User: An arginine stands on a helix of this target, beside a glutamate and just past a loop. The target is a DEAD/DEAH box helicase from Actinomycetes, or possibly one domain of it, and the binder is a nanobody.

Target sequence: MVLAAADPANAYGAALPWPEPPEGAGHKPGRKAGSLVVLVDGDLTLYMERGGKTLLAWPTDPEDPSLRAAAEALANAARAGALGTVTVERTNGVSALTSPLGRALESAGFNATPRGLRLRA

Starting nanobody: EVQLVESGGGQVETGGSLRLSCQASGSLDDFFQMAWFRQRPGKEREFVATIWISDGHTTYGSSVKGRFTISRDNAKSTVYLQMNSLKPEDTAVYYCYARRGGSESWGQGTQVTVSS

Predicted complex (target, then binder):
């Protein structure tokens, strides 16, 4: 489920504390305008900064079902036109193209470009 | 401490080929993945290709797909970039990259120049 980070349906940063950012991330989640969260079974799985270029991903194993489900949810939202053109450049402080999330995004239909992983409607 | 040493750069005519090598200190099995990036004149560093060490899965940037091939030789702790059908636009410093856990490591870079 993809939500605005400030959406009342997102409990993180309101009724629940944000989880610690993944190691090496260099930024923190927040209920900021334009930021999104991806919840899998109610658990915070991804956090996307405004613009869609920079993400946090709490699962770090490329085989984690939550990571795959979150990548598919992002792809579906992008294909439905809800996100516009998304190019994911960095995840957890490293290139998305060389990250576990990047591999899941590729499997969900994102294409590798020189700057990141992109999907168009 | 991971050290990455690139070699194989040089000057080549349009349509030609080069093979880049990146030798890593230690075993390739210690890495999650290895990759090539490049920096073209006046541009930001950009992705070229990656290989996941555990299963050999490869991903290519759209500008090089079909022309470049990333491969590995675990016995030599080496990753290769075979570059075919080279174009002047491929002129860049090519950097080897490795990721172990959350840590990134970069080589010093090797220059590739493709003349018209």
């Amino acid at each position: 489920m993809v939500l605005a980070a400030a959406d009342p349906a997102n409990a993180y940063g309101a009724a629940l504390p944000w989880p610690e950012p993944p190691e090496g991330a260099g930024h923190k989640p927040g209920r900021k305008a334009g930021s999104l969260v991806v919840l899998v079974d109610g658990d915070l799985t991804l956090y996307m900064e405004r613009g869609g270029k920079t993400l946090l991903a709490w699962p770090t194993d490329p085989e984690d079902p939550s990571l795959r489900a979150a990548a598919e949810a992002l792809a579906n939202a992008a294909r439905a036109g809800a996100l516009g053109t998304v190019t994911v450049e960095r995840t957890n402080g490293v290139s998305a193209l060389t990250s576990p999330l990047g591999r899941a995004l590729e499997s969900a239909g994102f294409n590798a470009t020189p700057r990141g992983l992109r999907l168009r409607a | 401490e991971v050290q990455l040493v690139e070699s194989g750069g040089g000057q080549v005519e349009t349509g030609g080929s080069l093979r880049l090598s990146c030798q890593a200190s230690g075993s390739l099995d210690d890495f999650f993945q290895m990759a090539w990036f490049r920096q073209r004149p006046g541009k930001e560093r950009e992705f070229v290709a990656t290989i996941w060490i555990s299963d050999g899965h490869t991903t290519y940037g759209s500008s090089v797909k079909g022309r470049f091939t990333i491969s590995r030789d675990n016995a030599k702790s080496t990753v290769y970039l075979q570059m075919n059908s080279l174009k002047p636009e491929d002129t860049a410093v090519y950097y080897c990259y490795a990721r172990r856990g959350g840590s990134e490591s970069w080589g010093q870079g090797t220059q590739v120049t493709v003349s018209s």

How do they meet?

Expert: Every structure and binding outcome here is computed, with nothing measured. Numbering runs sequentially along each chain, without an antibody scheme. The nanobody's CDR2 faces the helix residues Arg103 and Glu106. CDR1, CDR3 and the framework meet the loop around Leu97 and Thr98, and the framework also reaches the target's Ala112 and Pro114. Each step is compared with the baseline, the best design so far.

User: What does Q33S in CDR1 do?

Expert: It is predicted to strengthen binding and becomes the baseline. Gln33 packs on the target's Thr98, whereas Ser33 hydrogen-bonds to that residue's backbone. The binder's Thr50 gains a bond to the Leu97 backbone and Phe32 settles against Ser99, though Arg99 loses its bond to Thr98. The shorter side chain may let the target loop sit closer.

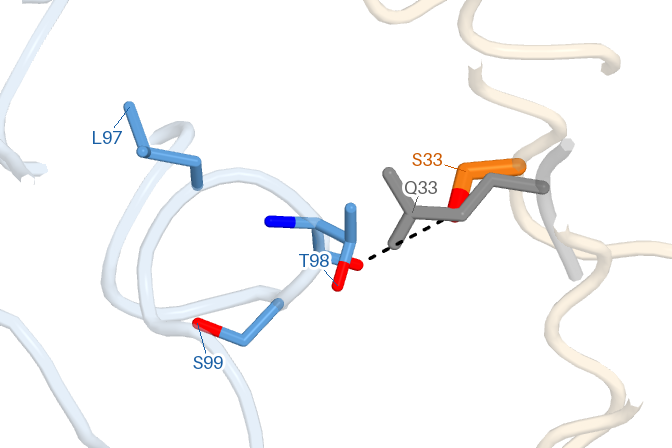
Q33S near the target's Leu97, Thr98 and Ser99, with the old side chain gray, the new one orange and target residues blue. Each close-up shows one of several predicted models, with close polar atoms joined by dashes; the text goes by what most predictions agree on, which may be fewer bonds.

User: And D55P in CDR2?

Expert: The modelled interaction gets much weaker. Asp55 forms a salt bridge with the target's Arg103, and the proline variant has no reliable pose. Proline removes the charge and restricts the backbone, and either could matter.

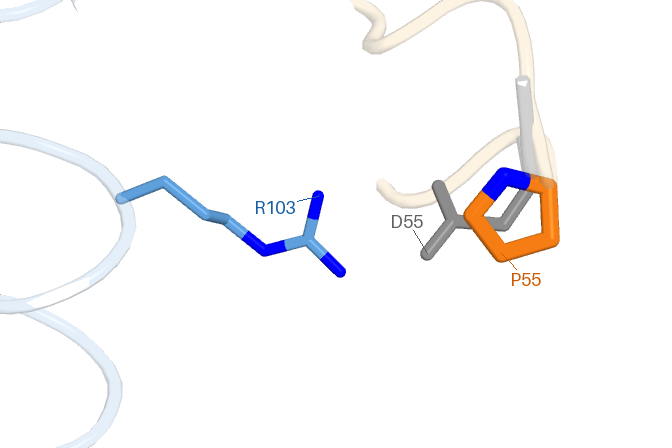
D55P laid onto the baseline pose, with the target's Arg103.

User: What about Y97W in CDR3?

Expert: This variant is expected to be a weaker binder. Tyr97 both packs on and hydrogen-bonds to the target's Thr98, while tryptophan only packs. The binder's Thr50 also loses its bond to Leu97. The tyrosine hydroxyl probably supplies something a larger ring cannot.

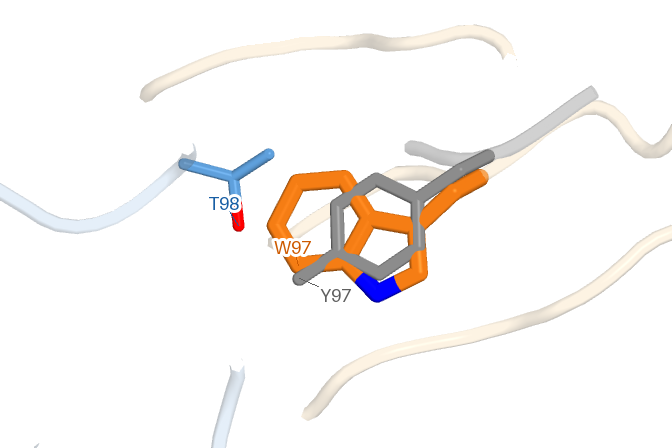
Y97W beside the target's Thr98.

User: How does R99I, also in CDR3, compare?

Expert: Predicted binding is about the same, so Arg99 stays. Arginine rests on the target's Ser99, and isoleucine on Val94 and Thr98. Gains elsewhere, including the binder's Trp52 against Pro100, seem to offset losses such as Phe37 against Thr98.

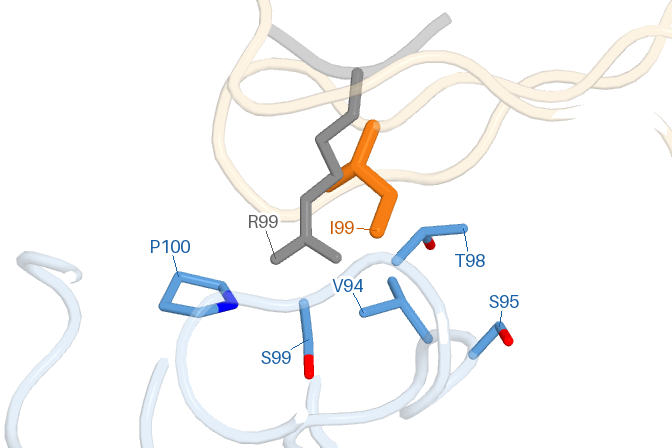
R99I with the target's Val94, Thr98 and Ser99.

User: What happens with T50I in CDR2?

Expert: The substitution is predicted to weaken binding. Thr50 hydrogen-bonds to the target's Leu97 backbone, which an isoleucine side chain cannot do, and Ile50 packs on Thr98 instead. The binder's Ser33 loses its bond to Thr98 as Arg99 regains one. A polar group seems to suit this position.

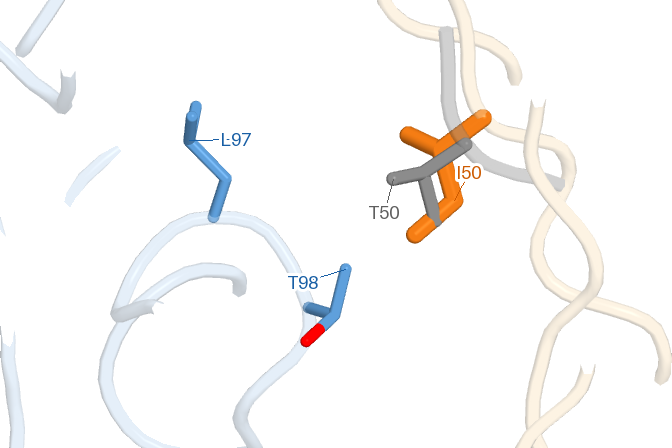
T50I near the target's Leu97 and Thr98.

User: And T59V, further along CDR2?

Expert: The modelled interaction gets weaker. Valine is nearly threonine's shape and still packs on the target's Glu106, but it cannot keep the hydrogen bond to it. With no other contact changing, the missing hydroxyl is the likely cause.

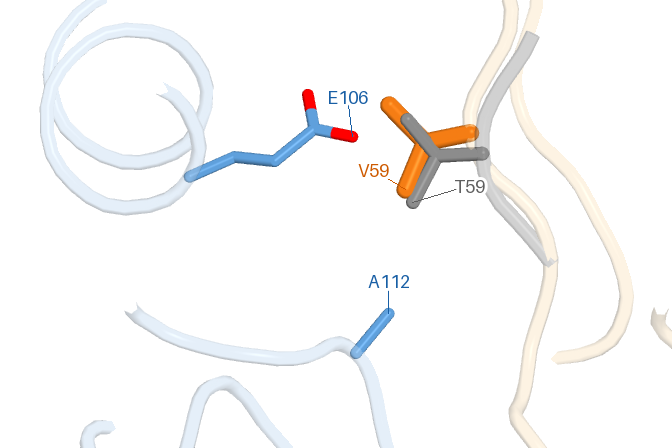
T59V with the target's Glu106 and Ala112.

User: What does A35V in CDR1 do?

Expert: It is predicted to weaken binding sharply. Ala35 only grazes the target's Thr98, and with valine no dependable pose emerges. So faint a contact does not explain the result, though branching next to the backbone may fit poorly here.

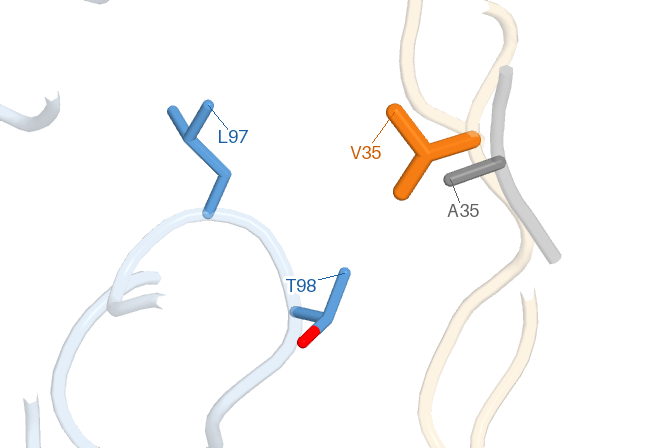
A35V near the target's Leu97 and Thr98.

User: What about D55A?

Expert: A much weaker binder is expected. Alanine cannot form the salt bridge to the target's Arg103, and the complex has no convincing pose. Since alanine lacks proline's backbone constraint, the two results together point to the loss of aspartate itself.

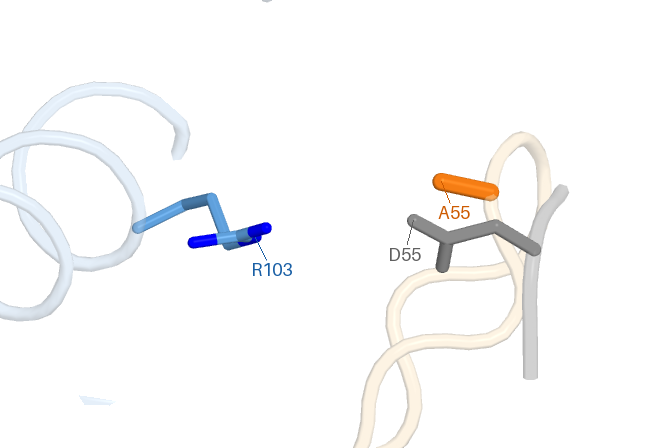
D55A beside the target's Arg103.

User: How does F32S in CDR1 fare?

Expert: The modelled interaction is essentially unchanged, and the baseline keeps Phe32. The ring lies against the target's Pro62, Ser99 and Pro100, while serine makes no lasting contact. The binder's His57 loses its bond to Glu106, but Glu104 gains one to the Ser95 backbone and Thr50 packs on Thr98, which may compensate.

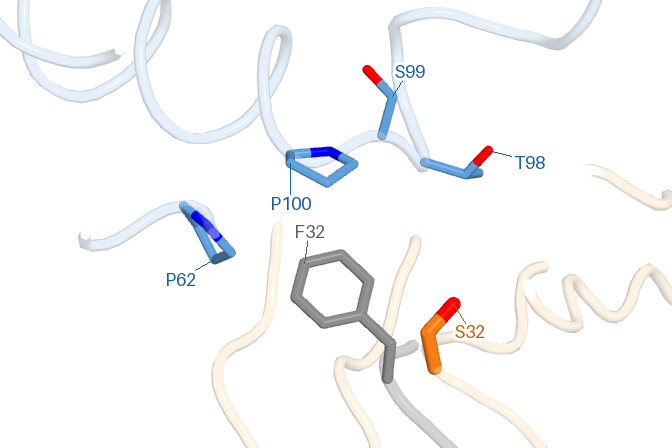
F32S with the target's Pro62, Ser99 and Pro100.

User: What about S33L+D55G together?

Expert: The pair is predicted to weaken binding greatly, leaving no trustworthy pose. It removes both the Ser33 side chain, which bonds to the target's Thr98 backbone, and the Asp55 bridge to Arg103. Losing aspartate could be enough, so leucine's share is unknown.

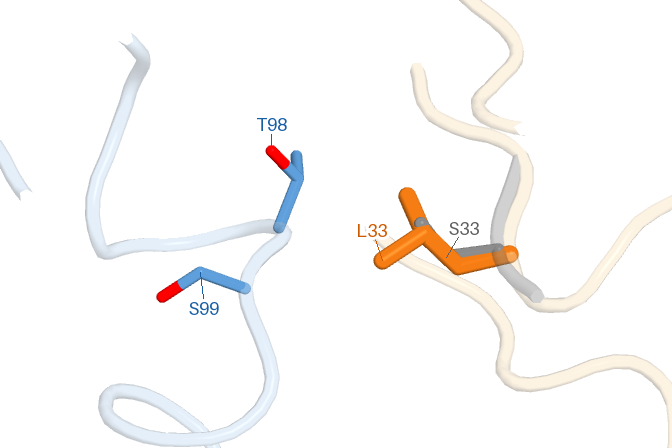
S33L laid onto the baseline pose, with the target's Thr98 and Ser99.

User: And A35K?

Expert: The modelled interaction becomes far weaker. Where alanine just brushes the target's Thr98, lysine yields no settled pose. It may be burying a charge against an uncharged stretch of the target loop.

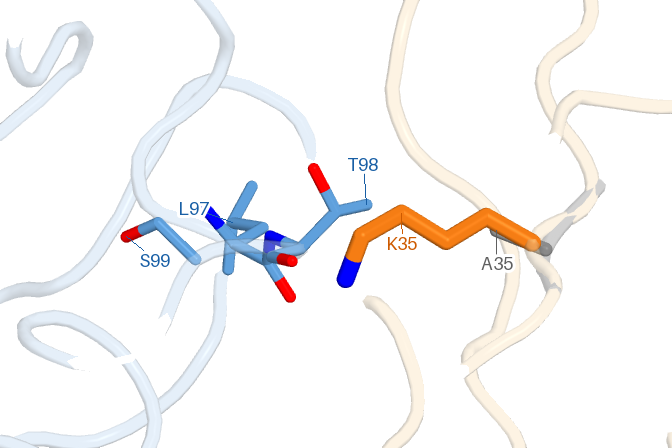
A35K laid onto the baseline pose, with the target's Leu97, Thr98 and Ser99.

User: What comes of T59W?

Expert: It is expected to make a weaker binder. Tryptophan touches the target's Leu97, Arg103, Glu106 and Leu117 and bonds to the Leu97 backbone. However, threonine's hydrogen bond to Glu106 disappears, as does the backbone bond between the binder's Ser62 and Ala112. As with valine, packing apparently cannot replace the bond to the glutamate.

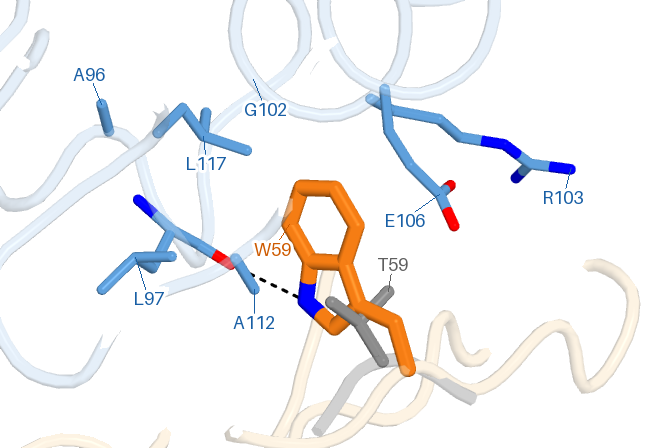
T59W among the target's Leu97, Arg103, Glu106 and Leu117.

User: How about R99K?

Expert: Binding is predicted to weaken. Arg99 packs on the target's Ser99, whereas lysine hardly reaches Val94 and Thr98. Lysine keeps the charge and the tolerated isoleucine does not, so packing probably matters more than charge here.

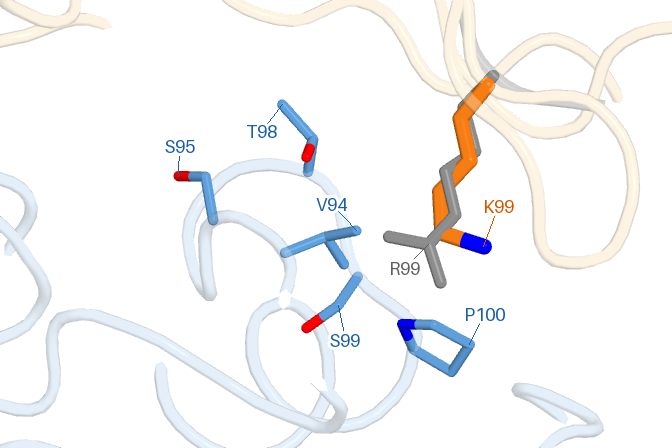
R99K with the target's Val94, Thr98 and Ser99.

User: And A35L?

Expert: The modelled interaction gets stronger, making this the new baseline. In place of alanine's faint contact with the target's Thr98, leucine packs on Leu97, and the pose shifts. The binder's Ser33 moves its bond from the Thr98 backbone to that of Leu97, Phe37 trades Thr98 for Pro114, and Phe47 gains Ala112, while Glu46 leaves Pro114. Uncharged, and branching further out than valine, leucine plausibly has the right reach and chemistry for Leu97.

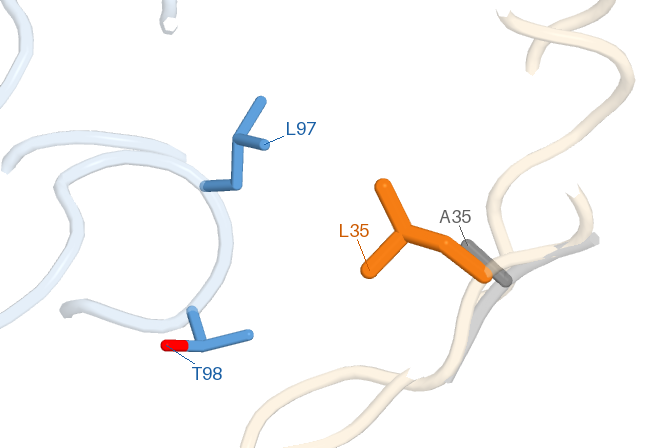
A35L near the target's Leu97 and Thr98, with the old binder laid onto the new pose.

User: What does F31L+W52F, spanning CDR1 and CDR2, do?

Expert: This variant is expected to be a stronger binder, and both substitutions enter the baseline. Position 31 has no stable target contact before or after. Trp52 packs on the target's Gly102, Arg103 and Glu106 and bonds to Glu106, while Phe52 keeps only the Arg103 packing. The binder's Tyr97 and Glu104 gain contacts with Ser95, and Ser33 loses its bond to Leu97. The contacts give no clear explanation, and neither substitution can be credited alone.

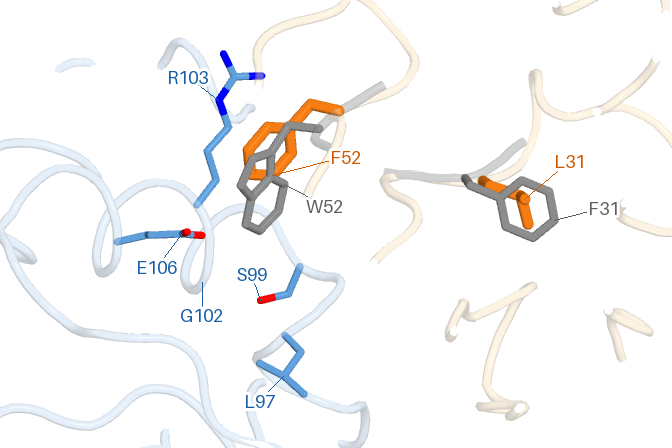
W52F and F31L, with the target's Gly102, Arg103 and Glu106.

User: What about S33Y+R99L?

Expert: Together they are predicted to weaken binding severely, with no credible pose. In this baseline Ser33 only skims the target's Leu97 and Thr98, while Arg99 packs on Val94 and Thr98 and bonds to Thr98's side chain and backbone. Tyrosine may crowd the loop, and leucine cannot make those bonds, but the effects cannot be separated.

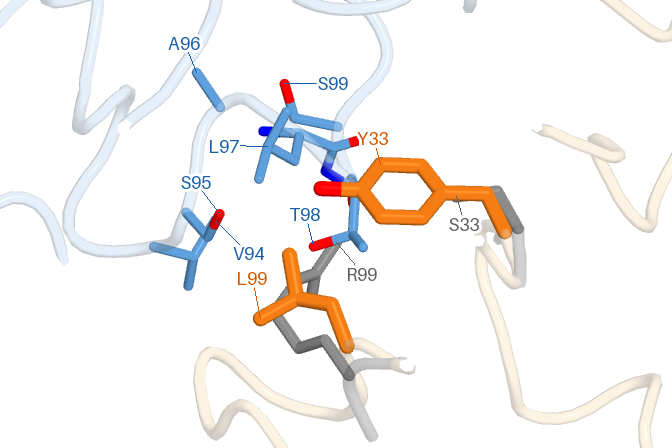
R99L and S33Y laid onto the baseline pose, along the target's loop from Val94 to Ser99.

User: And L35Q+D55R?

Expert: The modelled interaction gets much weaker, and the placement is unreliable. Glutamine puts a polar group where Leu35 packs on the target's Leu97. Asp55 sits near the like-charged Glu63 but bridges to Arg103, which arginine would be expected to repel. Either substitution could be responsible.

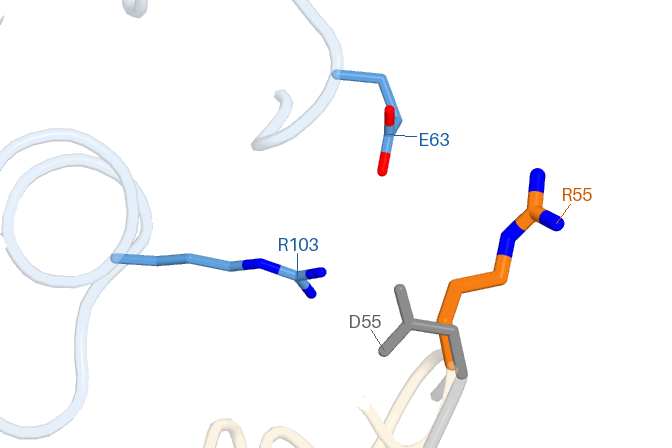
D55R laid onto the baseline pose, with the target's Glu63 and Arg103.

User: What does F52L do?

Expert: It is expected to give a far weaker binder. Phe52 packs on the target's Arg103, and the leucine variant finds no well-defined pose. Tryptophan and phenylalanine both offer arginine a flat aromatic face, so the ring probably matters more than hydrophobicity alone.

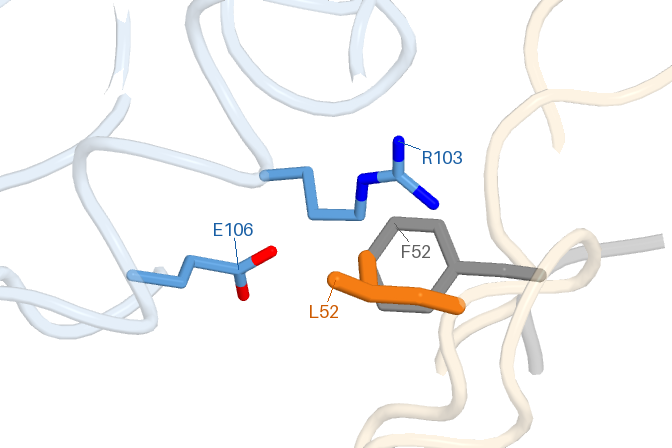
F52L near the target's Arg103 and Glu106.

User: And T50H?

Expert: It is predicted to strengthen binding and joins the baseline. In the shifted pose Thr50 scarcely reaches the target's Glu106, whereas histidine hydrogen-bonds to it. The longer polar side chain likely closes that gap, supplying a bond that isoleucine could not.

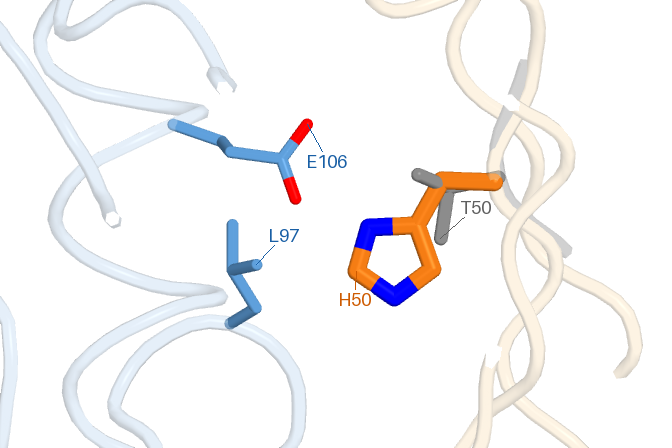
T50H with the target's Leu97 and Glu106.

User: Which design comes out best overall?

Expert: The one carrying F31L+Q33S+A35L+T50H+W52F. It is expected to be a much stronger binder than the starting nanobody, and its interface is predicted with confidence.

Final sequence: EVQLVESGGGQVETGGSLRLSCQASGSLDDLFSMLWFRQRPGKEREFVAHIFISDGHTTYGSSVKGRFTISRDNAKSTVYLQMNSLKPEDTAVYYCYARRGGSESWGQGTQVTVSS

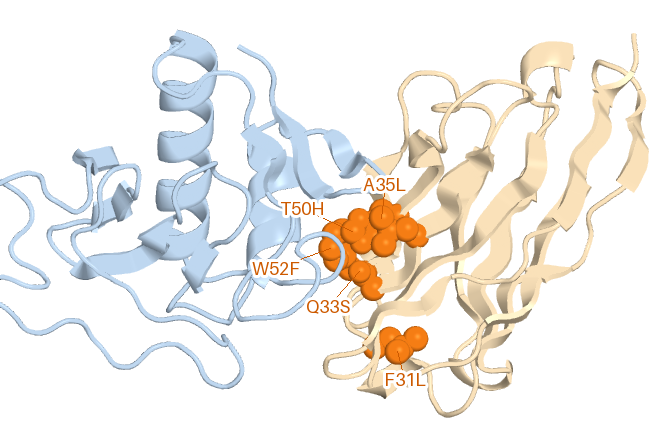
The whole final complex, with the target pale blue, the binder pale orange and side chains that differ from the start as orange spheres.

User: What does this target want from a binder?

Expert: At the helix, the predictions favor meeting the target's Arg103 with aspartate at binder position 55 and an aromatic ring at 52. Its neighbor Glu106 is best served by hydrogen-bonding side chains, histidine at 50 and threonine at 59.

Along the loop, they favor leucine at binder position 35 against the target's Leu97, and a small serine at 33. The binder's Tyr97 and Arg99 combine packing with hydrogen bonds to the target's Ser95 and Thr98, respectively. Framework residues Phe37, Phe47 and Trp106 cover the target's patch from Ala112 to Pro114, though no step tests them. The binder's Phe32 makes broad contact but looks replaceable, at least in the earlier pose.

The predictions argue against removing Asp55, and against leucine at 52, valine or lysine at 35, tryptophan at 97 and lysine at 99. They also disfavor trading the hydrogen bonds at 50 and 59 for hydrophobic packing, even when the larger side chain touches more of the target.